A single tyrosine, set on a helix among leucines, meets all three VH loops of the starting antibody Fv. It belongs to the target, the sulfate transporter/antisigma-factor antagonist STAS from Sphaerotilaceae.

Target sequence: MLSLPERLTHVETPPTLRSLFAEMDALPAGTSVVIDGHQLGRFDSSALGLLLSCRRHAQTHGRGFSTQALPQRLVRLASLYGLSGCI

Starting Fv: VH: QVQLVQSGGEVKKPGASVKVSCKASGYIFLESQDSWVRQAPGQGLEWMGWIIPLFGVSKYAQKVQGRVSMTIDTHTSTANMELRSLRSDDTAVYYCAKLIVRETGGDFEPYMDVWGQGTTVTVSS VL: DVVMTQSPLSLPVTLGQPASISCRSSQSLLDSNGGTHLSWFQQRPGQSPRRLIYKVSNRASGVPDRFSGSGSGTDFTLKISRVEAEDVGVYYCMQDLQGLGTFGGGTKVEIK

Folding the sequences together gives this model.
């Protein structure tokens, strides 16, 4: 299980994404990726872009992908774009 | 206000390709969903697909999957839709639309849903 | 594939009277987070479409309050409380559950 930080705006997204990719690549072969958002408080739309990038990375490496405890505001943003099924 | 201006109408032969452009004017936001919808003569609306360039995602209708490409040139604020291997049943008016989402009062809501004027593509032998 | 069925196909109305348009989907449009993915669009003669309603009942910006949407699950309704001349055109429901858009066949509203 990988955790999102409390702050995830366009400023934090590039280094956070690199860190998450490194954590994902360190998982045992065949392990599904689960991104936990319970700490996430401050974010802009780039947080959704980060999650979708993580999903692509997991899929490219043959891993399952899911999220948990995302802020409702982020879930609604995905819904507005028709992306609810991707997170 | 944002306006979408599309490229002019085109006449094409079957098997050719067409590229329809959609230029946005006014204040432009990268956090948009750019959709393409077409309407054959006397028919209803048909969704073709969308792209959200900021998120690196796209989705195409199965009927056109493999024949369509949707791109954004952020330098010129222009969305492009290319449809290849044209058939006579691709004759339609092609619309671009831009959905812009913004945070209002602590939540995300649609801010603008803007449509271009349409581009007539005629595919005939 | 989700099939969207509108009725009626043609709706002649008298100015100032209410109008009601139905849309039925072949499967529920409710997502796992409680959102229902149903929009209504209007296309006036010779014009581009515009969105009137999103998420069943929310009016898009600039849409008059005489337009209202309702419904749940698979059955949805667009109502115009008092039809005006500018309301002539074709109305489409659309679902985009899972990001895959599908329009209904349209309902033509015209003045008697």
């Amino acid at each position: 299980m990988l955790s999102l930080p409390e702050r995830l705006t366009h400023v934090e997204t590039p280094p956070t994404l690199r860190s998450l990719f490194a954590e994902m690549d360190a998982l045992p072969a065949g392990t599904s990726v689960v991104i936990d958002g319970h700490q996430l408080g401050r974010f802009d739309s780039s947080a959704l872009g980060l999650l979708l990038s993580c999903r692509r990375h997991a899929q490219t490496h043959g891993r399952g992908f899911s999220t948990q405890a995302l802020p409702q505001r982020l879930v609604r943003l995905a819904s507005l774009y028709g992306l609810s099924g991707c997170i | 206000q944002v306006q979408l201006v599309q490229s002019g109408g085109e006449v094409k032969k079957p098997g050719a390709s067409v590229k329809v452009s959609c230029k946005a004017s006014g204040y432009i936001f990268l956090e948009s969903q750019d959709s393409w919808v077409r309407q054959a003569p006397g028919q209803g609306l048909e969704w073709m697909g969308w792209i959200i360039p900021l998120f690196g995602v796209s989705k195409y209708a199965q009927k056109v999957q493999g024949r369509v490409s949707m791109t954004i040139d952020t330098h010129t604020s222009t969305a492009n839709m290319e449809l290849r291997s044209l058939r006579s049943d691709d004759t339609a008016v092609y619309y671009c639309a831009k959905l812009i989402v913004r945070e209002t009062g602590g939540d995300f809501e649609p801010y603008m849903d803007v449509w271009g004027q349409g581009t007539t593509v005629t595919v005939s032998s | 594939d989700v099939v969207m069925t509108q009725s009626p196909l043609s709706l002649p109305v008298t100015l100032g009277q209410p109008a009601s348009i139905s849309c039925r989907s072949s499967q529920s449009l409710l997502d796992s987070n409680g959102g229902t993915h149903l929009s209504w669009f209007q296309q006036r003669p010779g014009q581009s479409p515009r969105r009137l309603i999103y998420k069943v009942s929310n009016r898009a910006s600039g849409v008059p309050d005489r337009f209202s949407g309702s419904g749940s699950g698979t059955d949805f309704t667009l109502k115009i409380s008092r039809v005006e001349a500018e309301d002539v055109g074709v109305y489409y429901c659309m679902q985009d559950l899972q990001g895959l858009g599908t329009f209904g066949g349209g309902t033509k509203v015209e003045i008697k």

All structures and binding changes here come from a prediction model and its score, not from experiments. Numbering is sequential along each chain, with no antibody scheme. Binder residues are marked VH or VL, and unmarked residues are the target's.

## Round 1: VH E31Y/I52E

VH Glu31 hydrogen-bonds to Ser45 and, through its backbone, to Tyr81, while VH Ile52 rests against Tyr81. With both replaced, the variant is expected to be a far weaker binder than the start. The model cannot place it reliably, so no contacts explain the loss.

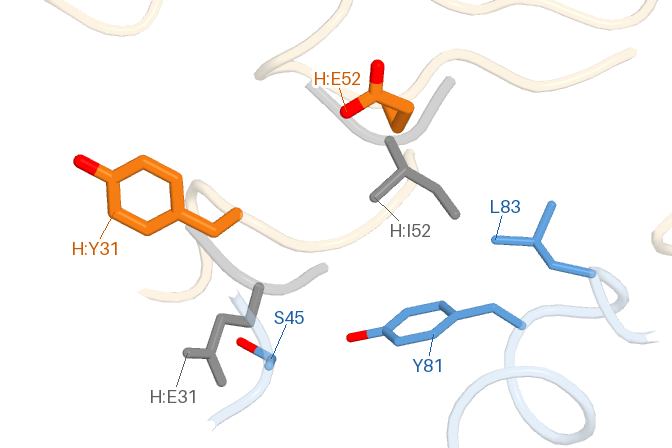
VH E31Y/I52E laid onto the earlier pose, with old side chains gray, new ones orange and the target's Ser45, Tyr81 and Leu83 blue. Dashes in these pictures mark polar contacts in a single prediction; some don't hold up in repeat predictions, and the text doesn't count them.

## Round 2: VL N33A

VL Asn33 lies against Val75. Alanine here is superior by the score, and this design becomes the current lead. It only grazes the target, but nearby VL Asp31 gains a hydrogen bond to Ser79 and contact with Ser84, while VH Gln33 loses its bond to the Tyr81 backbone. The smaller side chain may let the loop settle against the helix.

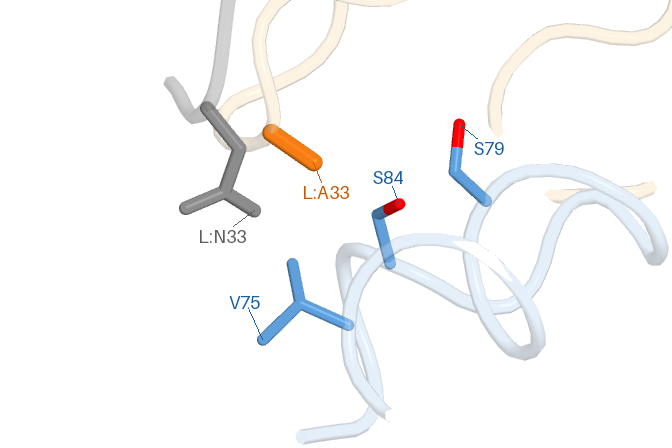
VL N33A beside Val75, Ser79 and Ser84.

## Round 3: VH E103P/VL G99P

VH Glu103 forms a salt bridge with Arg73, and VL Gly99 bonds backbone to backbone with Gly82. The double proline variant is expected to be a weaker binder than the current lead. Both interactions disappear. Proline has no charge and constrains the backbone, so either substitution could be responsible.

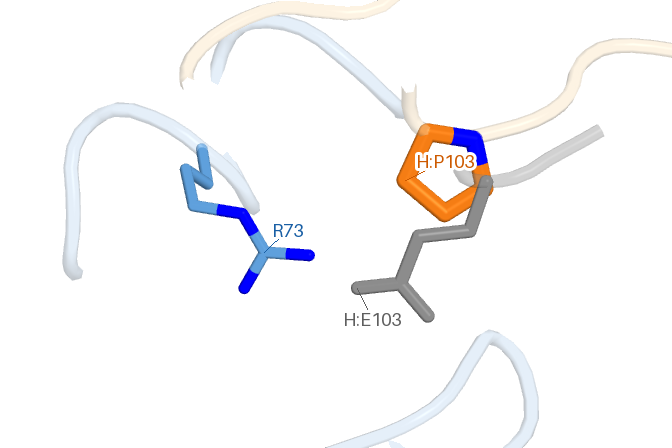
VH E103P beside Arg73.

## Round 4: VH F29L

VH Phe29, in CDR-H1, has no lasting contact with the target. Leucine leaves the score about level, and the current lead stays. It makes no lasting contact either, which probably explains the indifference.

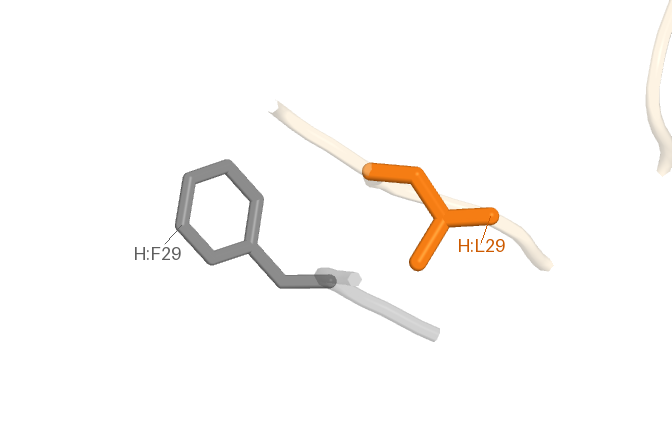
VH F29L, with the old binder laid onto the new pose and no target residue close enough to draw.

## Round 5: VH E31H/E103Q

These substitutions replace the glutamates that bond to Ser45 and pair with Arg73. The result is inferior by the score. Both new side chains merely brush the target, and the missing hydrogen bond, the missing salt bridge or both may account for the decline.

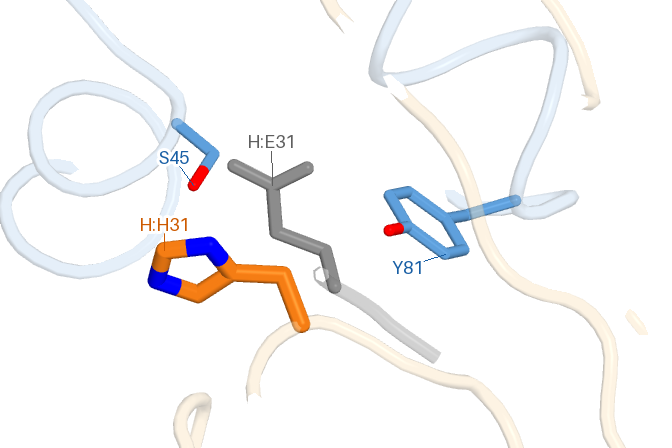
VH E31H beside Ser45 and Tyr81.

## Round 6: VH D107Q

VH Asp107, in CDR-H3, makes a salt bridge with Arg76. Predicted binding is about the same with glutamine, which is not kept. It hydrogen-bonds to Arg76, while VH Glu103 settles against Arg73. A neutral polar partner seems enough for Arg76.

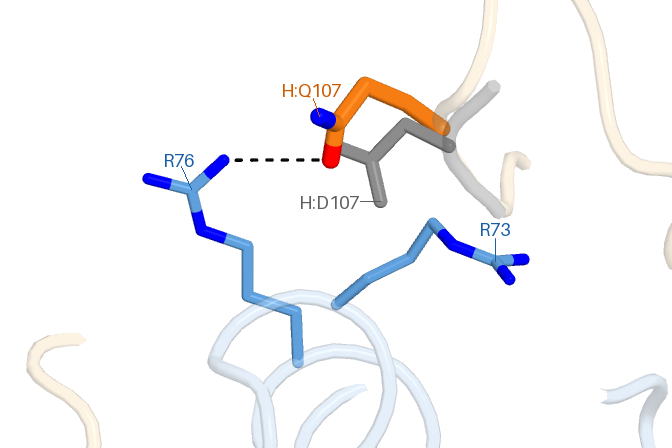
VH D107Q with Arg73 and Arg76.

## Round 7: VH E103W/VL D31N

VH Glu103 pairs with Arg73, and VL Asp31 hydrogen-bonds to Ser79 and Ser84. Replacing both gives a design far inferior by the score. No dependable pose emerges, so the effects of lost charge and added bulk remain guesses.

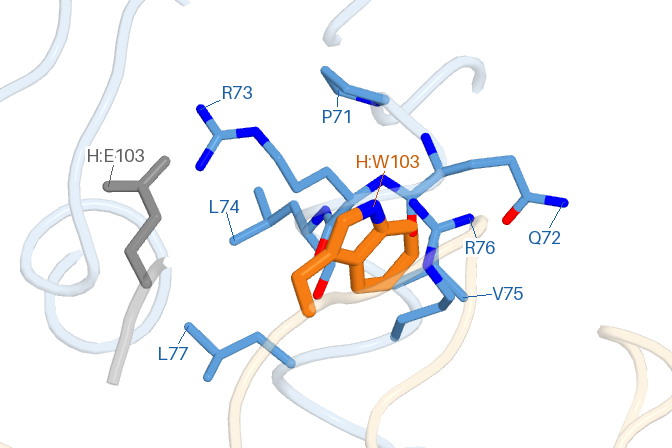
VH E103W laid onto the earlier pose, near Arg73, Arg76 and Leu77.

## Round 8: VL D31W

Tryptophan replaces the aspartate that links Ser79 and Ser84. This variant is expected to be a weaker binder. The ring lies against Ser84 and Gly85 and bonds to the Ser84 backbone, while other VL residues pick up bonds to both serines. These gains apparently cannot replace one compact carboxylate holding the pair.

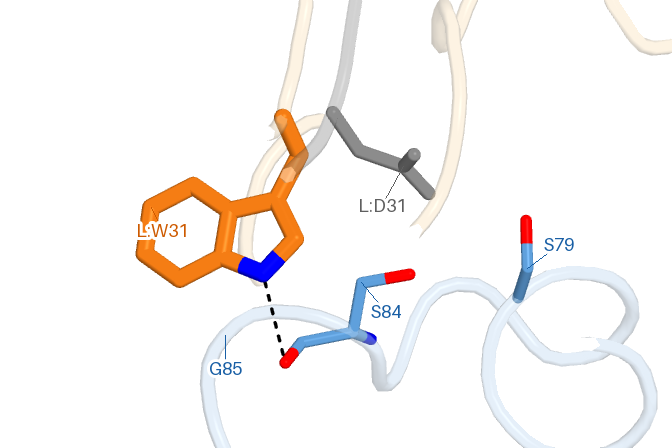
VL D31W with Ser79, Ser84 and Gly85.

## Round 9: VH P110G/VL G35Y

VH Pro110 sits against Leu80, and VL Gly35 just reaches Ser79. By the score, the double substitution is inferior. VL Tyr35 meets Arg76 and Ser79, and VH Tyr111 engages Leu80 as VH Gly110 nearly lets go. Contacts with Tyr81 and Leu83 are lost elsewhere, suggesting a costly rearrangement from either change.

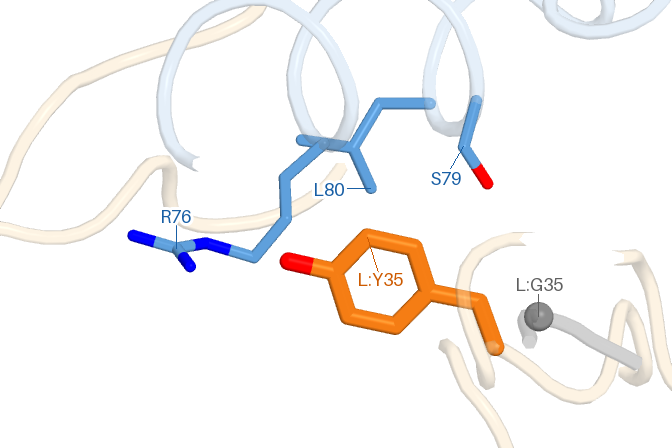
VL G35Y with Arg76, Ser79 and Leu80.

## Round 10: VH E31I

VH Glu31, the hydrogen-bond partner of Ser45, now changes alone. The isoleucine variant is expected to be a far weaker binder. It nestles against Ser45 and Tyr81, but its side chain cannot hydrogen-bond, which suggests that this spot needs polar chemistry as well as contact.

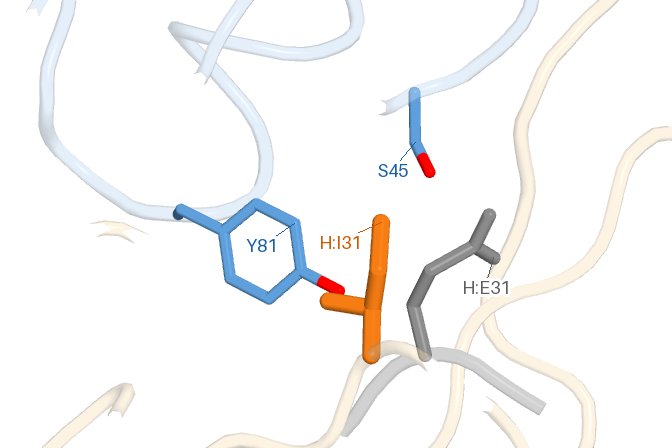
VH E31I beside Ser45 and Tyr81.

## Round 11: VH G106M

VH Gly106, in CDR-H3, bonds to Arg73 through its backbone. Methionine scores about the same and is not adopted. The bond goes, leaving faint contact with Arg73 and Arg76, so it probably contributes little.

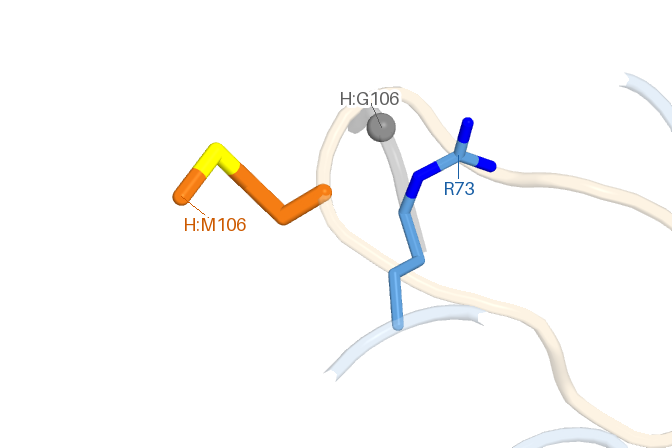
VH G106M beside Arg73.

## Round 12: VH G106A

Alanine replaces the same glycine, with its backbone bond to Arg73. Predicted binding hardly moves, and the current lead stands. Alanine skims both arginines, and VH Trp50 loses contact with Leu83. The position seems to tolerate short and long side chains alike.

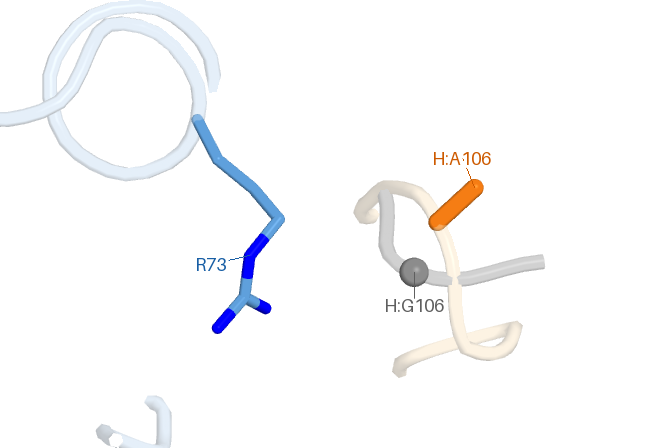
VH G106A beside Arg73.

## Round 13: VH G56D

VH Gly56, in CDR-H2, is only just in contact with the target's Arg56. With aspartate, the design is expected to be a stronger binder and becomes the current lead. A hydrogen bond to Arg56 forms, while VH Trp50 leaves Leu83. The bond uses the binder's backbone, so the side chain may help through loop shape or general charge attraction.

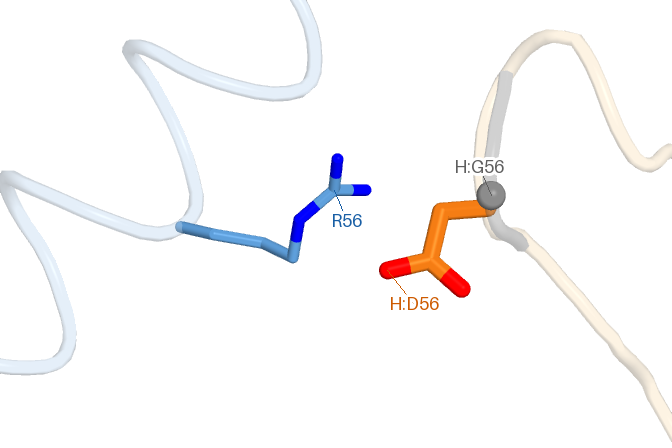
VH G56D beside the target's Arg56.

## Round 14: VH F55V/D107E

VH Phe55 covers Leu48, Gly49, Leu52, Tyr81 and Leu83, with a backbone bond to Arg56, while VH Asp107 pairs with Arg76. The combination is superior by the score, and both substitutions join the current lead.

VH Val55 contacts Ser45, Leu48 and Leu83, and VH Glu107 keeps the salt bridge while lying along Arg76. VH Leu30 now reaches His10, and VH Glu31 gains a bond to the Ser45 backbone despite nearing the like-charged Asp44. CDR-H3 gives up some contact with Arg73 and Asp44. A smaller hydrophobe or a longer acid may improve the seating, but neither can be credited alone.

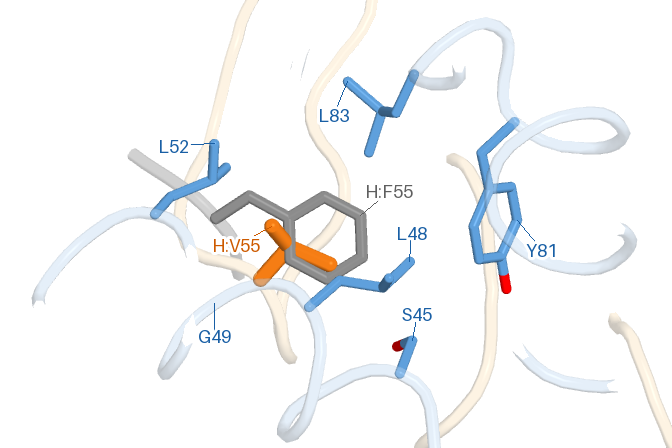
VH F55V among Ser45, Leu48, Gly49, Leu52, Tyr81 and Leu83.

## Round 15: VH L54Q

VH Leu54 fits against His10, Asp44, Ser45 and Ser46. Glutamine proves far inferior by the score. It contacts Leu52 instead, and CDR-H1 loses its hold on His10 and the Ser45 backbone. Leucine's nonpolar shape likely steadies this region, even among polar neighbours.

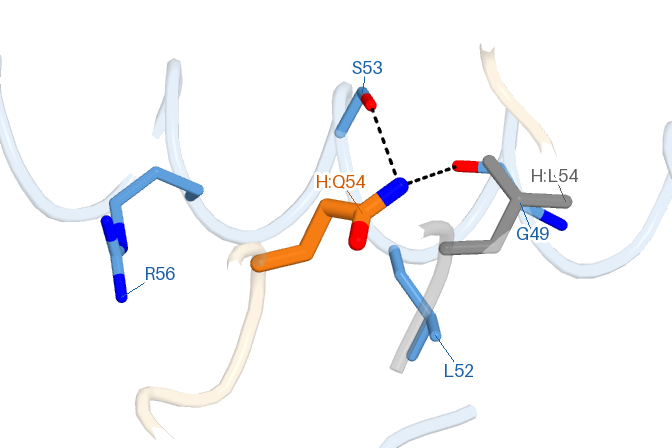
VH L54Q near Gly49, Leu52, Ser53 and Arg56, with the old binder laid onto the new pose.

## Round 16: VH E31Y

In the current lead, VH Glu31 touches and hydrogen-bonds to both Ser45 and Tyr81. Tyrosine is expected to make a far weaker binder. The pose shifts, with the new residue bonding to the Phe43 backbone and meeting Asp44 and Leu77. As with isoleucine, losing glutamate's particular hydrogen bonds is the likely cost.

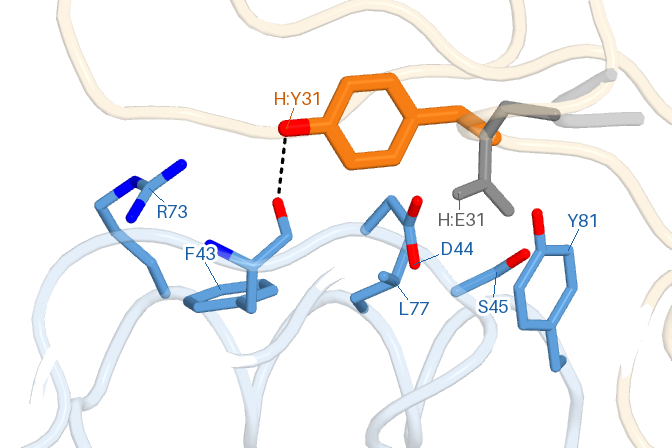
VH E31Y with Phe43, Asp44, Ser45, Leu77 and Tyr81.

## Round 17: VH P110M

VH Pro110 presses on Leu80. The methionine variant is far inferior by the score. It scarcely reaches Leu80, and VH Glu31 loses part of its grip on Ser45. Glycine also loosened the Leu80 contact, so proline's rigid ring may hold CDR-H3 in shape.

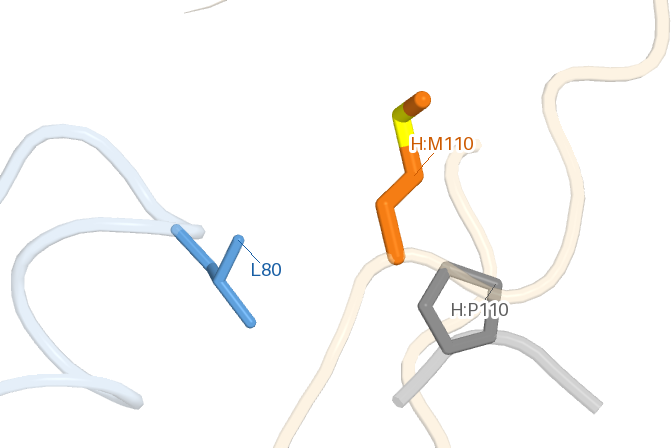
VH P110M beside Leu80.

## Round 18: VH V101I/VL S32K

VH Val101 contacts Leu80 and Tyr81, while VL Ser32 grazes Ser84. Together, the substitutions are expected to give a weaker binder. Isoleucine keeps the same partners, lysine finds no stable one, and VH Leu30 leaves His10. These small changes do not clearly explain the drop.

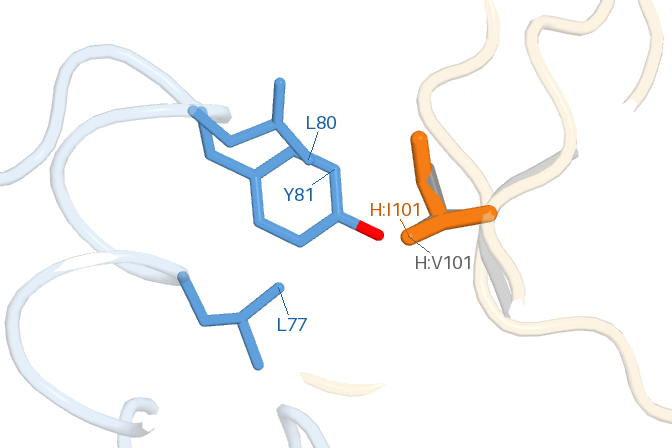
VH V101I with Leu77, Leu80 and Tyr81.

## What the predictions favor

The best design comes from round 14, carries VL N33A and VH F55V/G56D/D107E, and is expected to be a far stronger binder than the start.

Final Fv: VH: QVQLVQSGGEVKKPGASVKVSCKASGYIFLESQDSWVRQAPGQGLEWMGWIIPLVDVSKYAQKVQGRVSMTIDTHTSTANMELRSLRSDDTAVYYCAKLIVRETGGEFEPYMDVWGQGTTVTVSS VL: DVVMTQSPLSLPVTLGQPASISCRSSQSLLDSAGGTHLSWFQQRPGQSPRRLIYKVSNRASGVPDRFSGSGSGTDFTLKISRVEAEDVGVYYCMQDLQGLGTFGGGTKVEIK

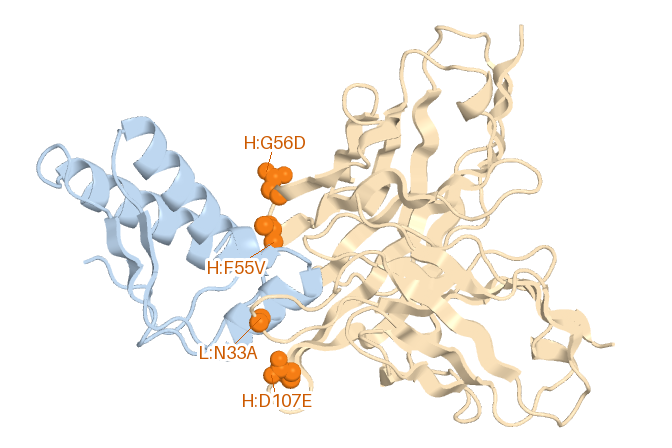
The final complex, with the target pale blue, the binder pale orange and the changed side chains as orange spheres.

The predictions most clearly favor glutamate at VH 31 for Ser45 and Tyr81, leucine at VH 54 for the surface around His10 and Ser45, and proline at VH 110 for Leu80. They also favor aspartate at VL 31 for Ser79 and Ser84, a small residue at VL 33 and aspartate at VH 56. VH Ile52, Val55, Val101 and Phe108 supply nonpolar contact in the final model.

Acids at VH 103 and 107 meet Arg73 and Arg76, though the evidence for VH 103 comes only from paired substitutions, and glutamine also serves at VH 107. VH 29 and 106 tolerate the changes tried. The predictions argue against hydrophobic or aromatic residues at VH 31, a polar one at VH 54, a flexible one at VH 110 and a bulky ring at VL 31, even when the replacement makes new contacts.